Client: The target is a DUF600 family protein from Lachnospiraceae: MDEILFQSIFDELQEGLPEVWKKIVFYASYTEDSYGMKYYVDLGDGEYRDCYSIGNVTNIQLMRLFMNIDKCIAHVRVNLEKEIRWNVMTMIVDSSGSFRTEFDYSDKNEDFISYEKEWKCFYLK

My starting antibody Fv is: VH: QVQLQQSGPGLVKPSQTLSLTCGISGDSISTLLAFSNWLRQSPSRGLEWLGRTFLDKEWLNDYAVSMKSRITINPDTSRNQFSLQLNSVTPEDTAVYYCARLPISFELRFPPNSFVWGRGTLVTVSS VL: QSVLTQPPSASGTPGQRVTISCSGSSSIDEDTDMNWYQQVPGKPPKLLIYYDIVRKSGVSDRFSGSKSGTSASLAISGLQSEDEADYYCEAEEDDNLIRVFGGGTKLTVL

Computed backbone of the complex, before any changes:
């Protein structure tokens, strides 16, 4: 039951969004000693744009946004038992504010370059 | 796995410039927002952050307020290194100097606030 | 410019619980993240706690962090001889991402 966590993540993502957007796909990938995060935005044309490509926020602002999200996640995730400790979170949000979250519990993301490529193919259609 | 190799002279005379270099293996100095830091540690002052360099569209620097007038930190992208120059040193600048990387989650996957440290270089400022 | 104040020393006997305090000056507030480092002599600092309370992977659960207002504490339970080290608190100032360290606390295990 992590509705508070998901709302906190969305609240932070809103700081990085342009004024008009249709759909967001947020990606958080954790290993034992690292994490990686990105989000992708469909502005309404069905094409996803990497958060660094939109141009509405600086790279420092994005770094800070992701560190704030990691703070929210770290407070919850590090206390999870190994069997329910996810390694990848995908959060999909539409413009109404409805969201769906999917998790990957495998360690396949240890090969983070290959994993991210397959993740994009699956989620950014 | 990122590793840092420090080099530079261990003895510097007062009023001269202290120069140190930190080489990076297992990572690129040009990784976006990967902070390349210098710190120092002495018995009288403990651990002090001196400054950093990083790439964000261009190379940028941040320096500790107390050090701004004397310090320069430069990247060397061709050698995958970064340097520290501290001008007009006095015996109070005697310390163990550390380079440290604070990579952020853009191209390298690191937890926040997790420095990767060099082994340290004792620099003595003495006549 | 921010200042983080720690006691210069602390001590305890094996098995005891010891706390090390860290107090921030005017720019430190409840939203400022406090981190804790352990430094064994001759080695660079090692991160123990970040985001006030989160243990880094591989750090013993004998170490715990807490924060109240502008003050943070590192607690070490079940004190062991290998815990003898210097301990630093550290804060990141706001959006400047500038790092401030405390003066350090030398922990002696008697």
């Amino acid at each position: 039951m992590d509705e508070i966590l998901f709302q906190s993540i969305f609240d932070e993502l809103q700081e990085g969004l342009p004024e008009v957007w249709k759909k967001i796909v947020f990606y958080a990938s954790y290993t034992e000693d690292s994490y990686g995060m990105k989000y992708y935005v469909d502005l309404g044309d069905g094409e996803y744009r990497d958060c660094y490509s939109i141009g509405n926020v600086t790279n420092i602002q994005l770094m800070r946004l992701f560190m704030n999200i990691d703070k929210c996640i770290a407070h919850v995730r590090v206390n999870l038992e190994k069997e329910i400790r996810w390694n990848v979170m995908t959060m999909i949000v539409d413009s109404s504010g409805s969201f769906r979250t999917e998790f990957d519990y495998s360690d396949k993301n240890e090969d983070f370059i290959s994993y991210e490529k397959e993740w994009k193919c699956f989620y950014l259609k | 796995q990122v590793q840092l190799q420090q080099s530079g002279p261990g003895l510097v005379k007062p009023s001269q410039t202290l120069s140190l270099t930190c080489g990076i293996s297992g990572d690129s100095i040009s990784t976006l927002l990967a902070f390349s830091n210098w710190l120092r540690q002495s018995p009288s002052r403990g651990l002090e952050w001196l400054g950093r360099t990083f790439l964000d569209k261009e190379w940028l620097n941040d320096y500790a307020v107390s050090m701004k007038s004397r310090i320069t930190i430069n990247p060397d992208t061709s050698r995958n290194q970064f340097s520290l120059q501290l001008n007009s040193v006095t015996p109070e600048d005697t310390a163990v100097y550390y380079c440290a990387r604070l990579p952020i989650s853009f191209e390298l996957r690191f937890p926040p606030n997790s420095f990767v440290w060099g082994r340290g270089t004792l620099v003595t400022v003495s006549s | 410019q921010s200042v983080l104040t720690q006691p210069p020393s602390a001590s305890g006997t094996p098995g005891q619980r010891v706390t090390i305090s860290c107090s921030g000056s005017s720019s430190i507030d409840e939203d400022t993240d406090m981190n804790w480092y352990q430094q064994v002599p001759g080695k660079p600092p090692k991160l123990l706690i970040y985001y006030d309370i989160v243990r880094k992977s591989g750090v013993s659960d004998r170490f715990s962090g807490s924060k109240s207002g502008t003050s943070a504490s590192l607690a070490i339970s079940g004190l062991q001889s290998e815990d003898e080290a210097d301990y630093y608190c550290e804060a990141e100032e706001d959006d400047n991402l500038i790092r401030v360290f405390g003066g350090g606390t030398k922990l002696t295990v008697l």

Where does it sit?

Consultant: Every structure and binding effect I describe is a computational prediction, not a measurement. Numbering runs sequentially along each chain.

The heavy-chain CDR-H1 and CDR-H2 loops meet target helix residues N59, I60 and M63, while CDR-H3 reaches target S29, Y35, Y52 and F112. Light-chain CDR-L2 lies along the helical stretch from target D70 to V78, and light-chain D33 forms a salt bridge with target K71.

Client: Does heavy-chain R109W strengthen the hold on the target?

Consultant: No, predicted binding stays roughly where it is. This CDR-H3 arginine hydrogen-bonds to the side chain and backbone of target S29 and rests against Y35 and F112. Tryptophan keeps only Y35, so the hydrogen bonds seem dispensable. The starting design remains the baseline.

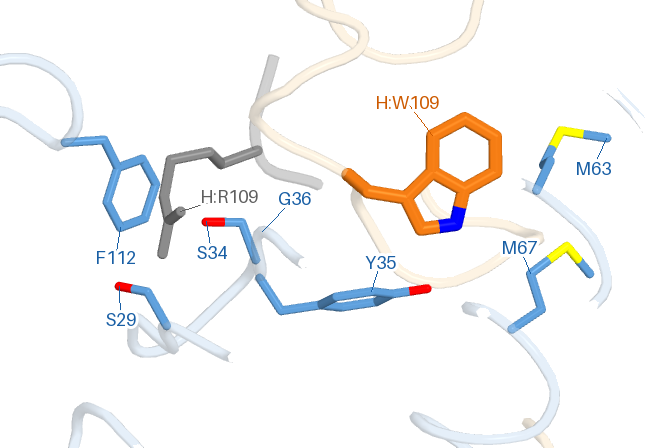
Heavy-chain R109W near target S29, Y35 and F112, with the old side chain in gray, the new one in orange and target residues in blue. Only one of the repeated predictions is pictured each time, with dashes for its possible hydrogen bonds; a bond that most other predictions lack is treated as absent in the text.

Client: If light-chain Y51N were built, would it beat the baseline?

Consultant: Probably not; it is predicted to fall far short. In CDR-L2, the tyrosine hydrogen-bonds to target D70 and lies against D70, K71, A74 and H75. Asparagine keeps the hydrogen bond but loses the packing, and light-chain V54 loses target A74. I infer that the bond cannot make up for the missing ring.

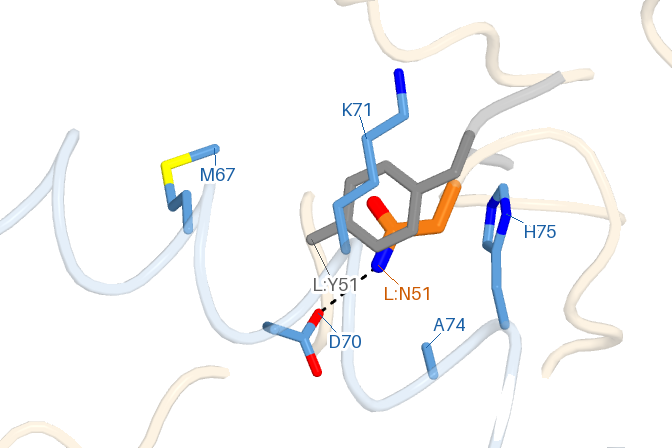
Light-chain Y51N with target D70, K71, A74 and H75.

Client: Is light-chain V54R deleterious to binding?

Consultant: Yes, severely so in the prediction. This CDR-L2 valine sits against target A74, H75 and V78. Arginine keeps A74 and hydrogen-bonds to H75 but gives up V78, while light-chain Y51 loses target A74 and light-chain I53 loses target H75. A long, charged side chain seems to fit this largely nonpolar patch poorly and unsettle its neighbors.

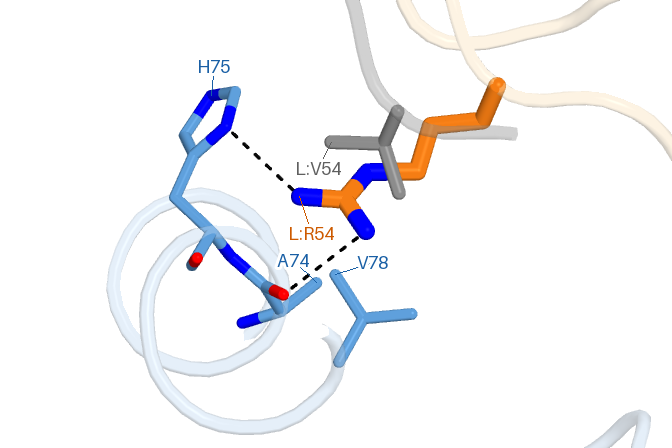
Light-chain V54R with target A74, H75 and V78.

Client: After heavy-chain F35L, does the antibody bind more or less avidly?

Consultant: Less avidly, the prediction suggests. The CDR-H1 phenylalanine touches target M63, whereas leucine makes no lasting contact with the target. It is hydrophobic too, but apparently lacks the reach of the ring. A new hydrogen bond from heavy-chain R109 to the target S34 backbone does not compensate.

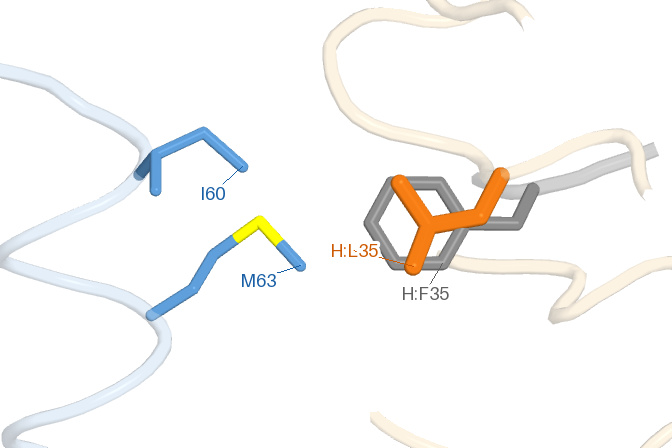
Heavy-chain F35L with target I60 and M63.

Client: Is light-chain Y51M worse at binding than the baseline?

Consultant: Yes, it is predicted to be far worse. The complex has no reliable placement, so I cannot describe new contacts. Methionine offers neither the flat ring that lies along the target helix nor the hydroxyl for target D70, which may be why.

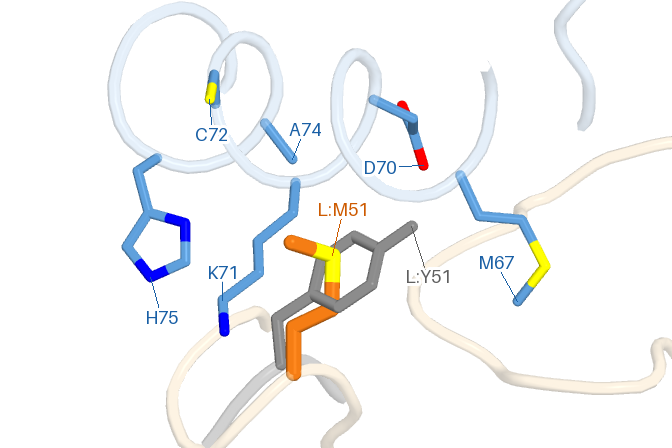
Light-chain Y51M laid onto the earlier design's pose, with target D70, K71, A74 and H75.

Client: Suppose the baseline acquires heavy-chain L33Q. Which way does binding move?

Consultant: Downward, by the prediction. The CDR-H1 leucine nestles against target N59, I60 and M63. Glutamine trades all that for a hydrogen bond to target Y52, and heavy-chain D56 shifts its bond from the target N59 side chain to the backbone. Covering this hydrophobic surface appears to be worth more than the polar contact.

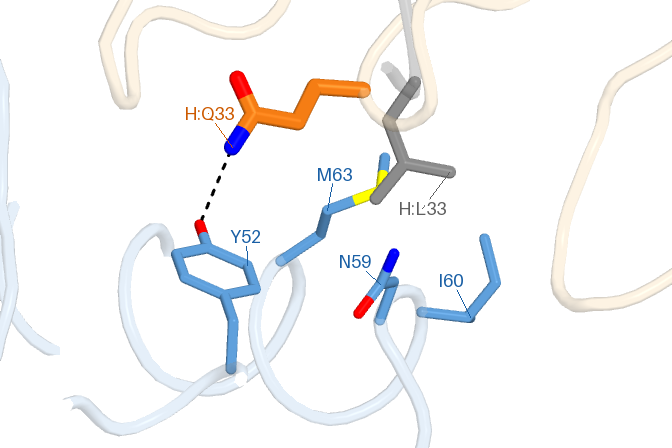
Heavy-chain L33Q with target Y52, N59, I60 and M63.

Client: Does light-chain Y51W strengthen the hold?

Consultant: No, predicted binding gets weaker, though less so than with asparagine or methionine. Tryptophan still hydrogen-bonds to target D70 and touches K71, adding M67 and a backbone hydrogen bond to H75. But it loses tyrosine's packing against D70, A74 and H75. An aromatic ring seems to help, with tyrosine's shape the closer fit.

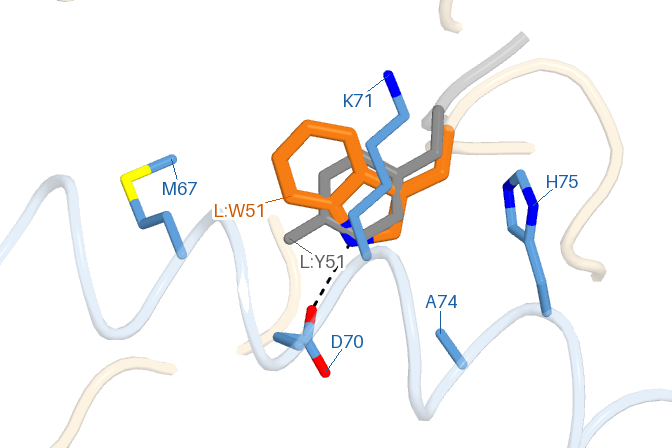
Light-chain Y51W with target M67, D70, K71, A74 and H75.

Client: Would a design with heavy-chain F35Y beat the baseline?

Consultant: Probably not; it is expected to fall short. Tyrosine touches target M63 just as phenylalanine does, but heavy-chain F54 loses target I60. The added hydroxyl may disturb this hydrophobic cluster. Taken with the leucine result, that suggests the position prefers a plain aromatic ring.

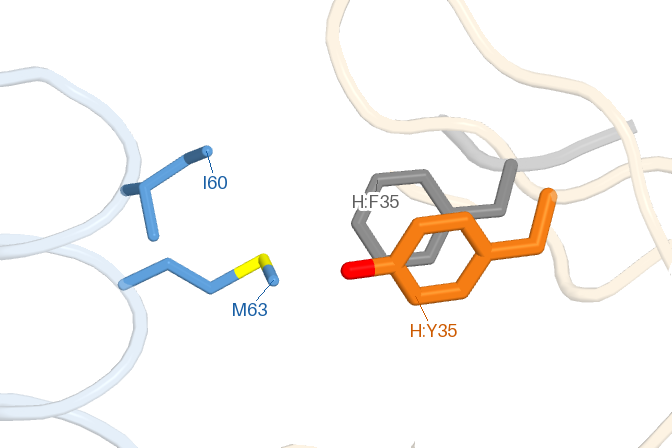
Heavy-chain F35Y with target I60 and M63.

Client: Is light-chain Y50R deleterious?

Consultant: No, it is predicted to be neutral. This framework tyrosine has no consistent target contact, and arginine gains a salt bridge with target D70. Elsewhere, light-chain L97 picks up target M67 while heavy-chain L33 loses target I60. These changes may cancel, or the bridge may barely repay the cost of taking water from its charges. We still keep the starting design.

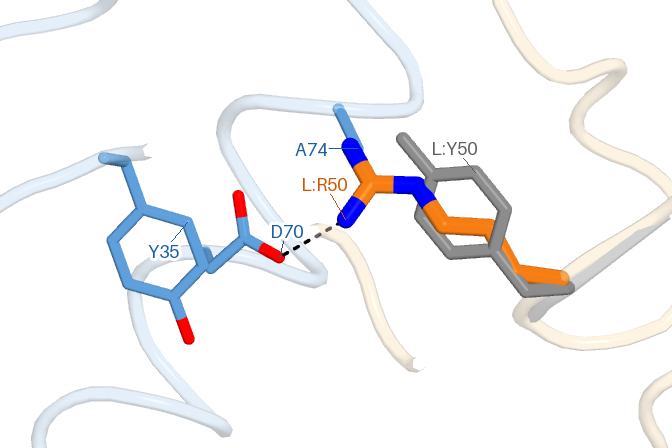
Light-chain Y50R with target Y35, D70 and A74.

Client: After light-chain L97F, is binding more or less avid?

Consultant: More avid, according to the prediction. The CDR-L3 leucine only grazes target M63 and R64, while phenylalanine settles against I60, M63, R64 and M67. The larger ring probably fills space that leucine leaves open, and flexible methionines mold well around aromatic rings. This design becomes the baseline.

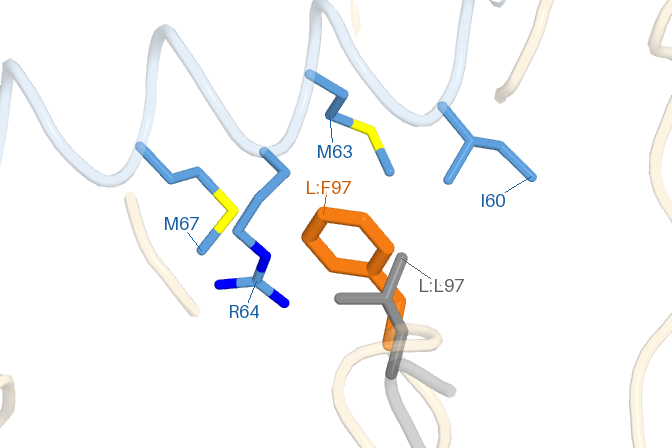
Light-chain L97F with target I60, M63, R64 and M67.

Client: Is heavy-chain P112H worse than that baseline?

Consultant: No, their predicted binding is comparable. The CDR-H3 proline rests on target Y35. Histidine instead touches target Y30, D33 and S34 and hydrogen-bonds to the backbones of E32 and S34, while heavy-chain D56 loses its bond to target N59. This looks like an even trade, so proline stays.

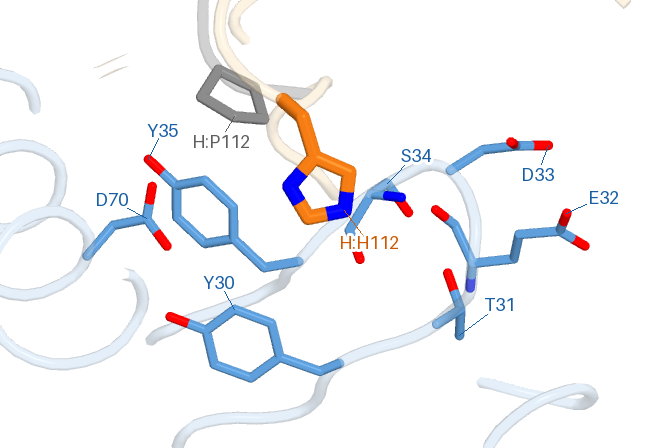
Heavy-chain P112H with target Y30, E32, D33, S34 and Y35.

Client: If this baseline, with light-chain F97, acquires heavy-chain R109W, where does binding go?

Consultant: Probably nowhere; the prediction is flat. Here arginine touches target S34 and F112, with a backbone-to-backbone hydrogen bond to Y35. Tryptophan loses that bond but spreads across S29, T31, S34, Y35, G36 and F112. Heavy-chain F106 gains target I113, and heavy-chain I104 loses target M63. The broader footprint brings no net gain, and arginine stays.

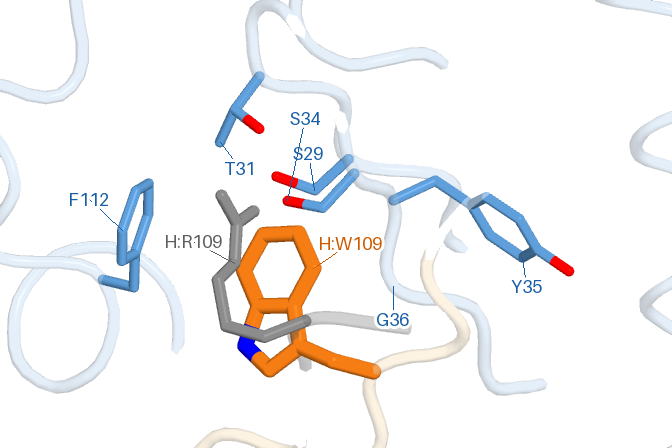
Heavy-chain R109W with target S29, T31, S34, Y35, G36 and F112.

Client: Does light-chain V54I strengthen the hold?

Consultant: Yes, it strengthens predicted binding. In this baseline, valine touches target A74 and V78. Isoleucine keeps both and reaches H75, and heavy-chain F106 gains contact with target Y52. The extra carbon plausibly improves the fit while preserving the branched, nonpolar character that arginine lacks. The baseline now carries light-chain L97F and V54I.

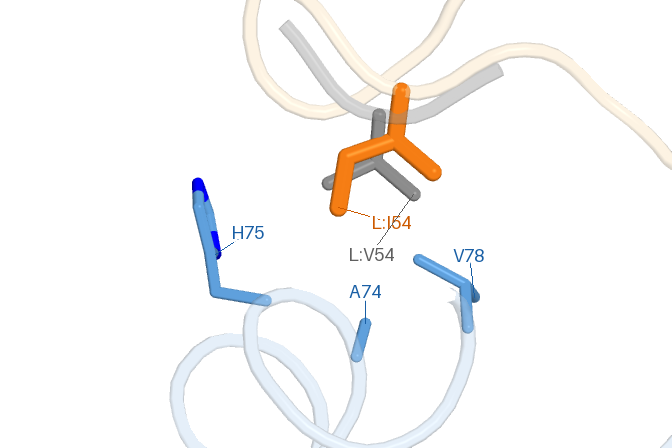
Light-chain V54I with target A74, H75 and V78.

Client: Would adding heavy-chain R109W to those substitutions beat the baseline?

Consultant: Probably not; they are predicted to be even. Arginine now hydrogen-bonds to target S29 and S34 and leans on S29, Y35 and F112. Tryptophan drops the bonds and F112, lying against S29, Y30, T31, S34 and Y35. This part of the target seems to accept either large side chain, so the baseline is unchanged.

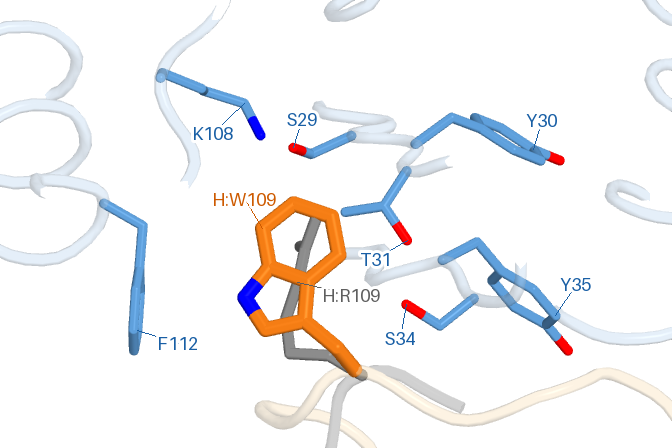
Heavy-chain R109W with target S29, Y30, T31, S34, Y35 and F112.

Client: Is heavy-chain I104V deleterious?

Consultant: No, it is expected to be neutral. Both side chains touch target M63 from CDR-H3, so isoleucine's extra carbon seems to contribute little here. With nothing gained, isoleucine stays.

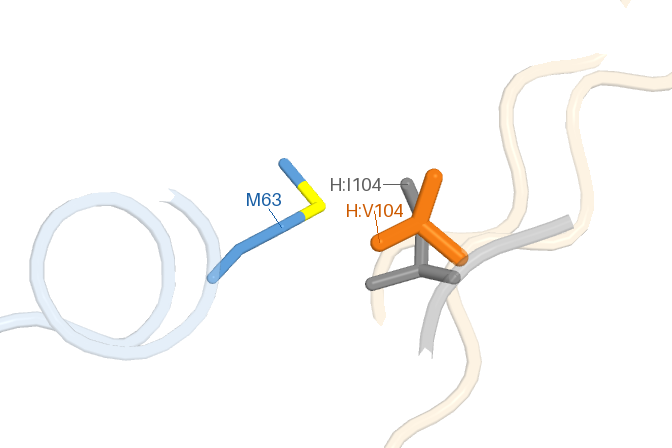
Heavy-chain I104V with target M63.

Client: After light-chain Y51N on this baseline, is binding more or less avid?

Consultant: Less avid, the prediction indicates. Tyrosine here hydrogen-bonds to target D70 and the M67 backbone and lies against M67, D70, K71 and A74. Asparagine has only a backbone hydrogen bond to H75. Heavy-chain F110 gains target M63, F66 and M67, but heavy-chain P112 loses target Y35 and light-chain I54 loses target H75. The ring still seems to matter, and we keep tyrosine.

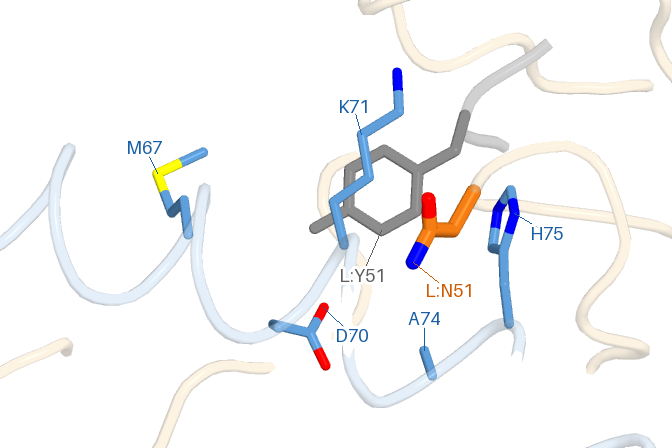
Light-chain Y51N with target M67, D70, K71, A74 and H75.

Client: Which design is best overall?

Consultant: The one carrying light-chain L97F and V54I. It is predicted to bind better than the start, with a confidently modelled interface: VH: QVQLQQSGPGLVKPSQTLSLTCGISGDSISTLLAFSNWLRQSPSRGLEWLGRTFLDKEWLNDYAVSMKSRITINPDTSRNQFSLQLNSVTPEDTAVYYCARLPISFELRFPPNSFVWGRGTLVTVSS VL: QSVLTQPPSASGTPGQRVTISCSGSSSIDEDTDMNWYQQVPGKPPKLLIYYDIIRKSGVSDRFSGSKSGTSASLAISGLQSEDEADYYCEAEEDDNFIRVFGGGTKLTVL

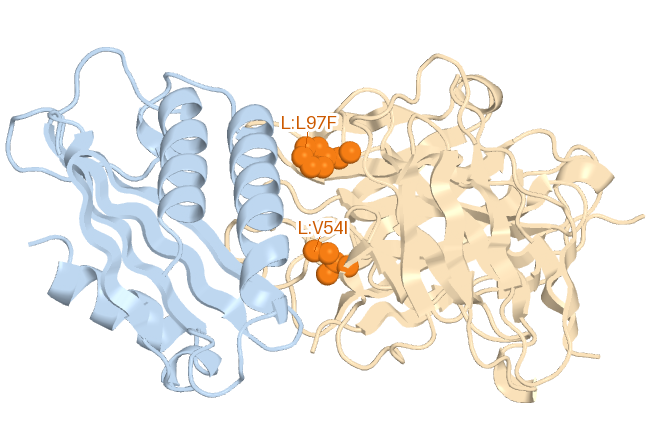
The whole final complex, with the target in pale blue, the antibody in pale orange and the side chains that differ from the start as orange spheres.

Client: What does this target want from a binder?

Consultant: The predictions favor close, largely hydrophobic packing on two helical patches. Around target I60, M63 and M67, they favor leucine at heavy-chain 33 and phenylalanine at both heavy-chain 35 and light-chain 97. Along target D70 to V78, they favor tyrosine at light-chain 51, combining a ring with a hydrogen bond to D70, and isoleucine at light-chain 54.

Polar links accompany these patches, including salt bridges from light-chain D33 to target K71 and light-chain E92 to target R64, but no substitution tests those. CDR-H3 looks tolerant at heavy-chain 104, 109 and 112, and an added salt bridge from light-chain 50 brings no predicted gain.

The predictions argue against replacing light-chain Y51, shrinking heavy-chain F35 or giving it a hydroxyl, and trading nonpolar packing for a hydrogen bond at heavy-chain 33 or light-chain 54.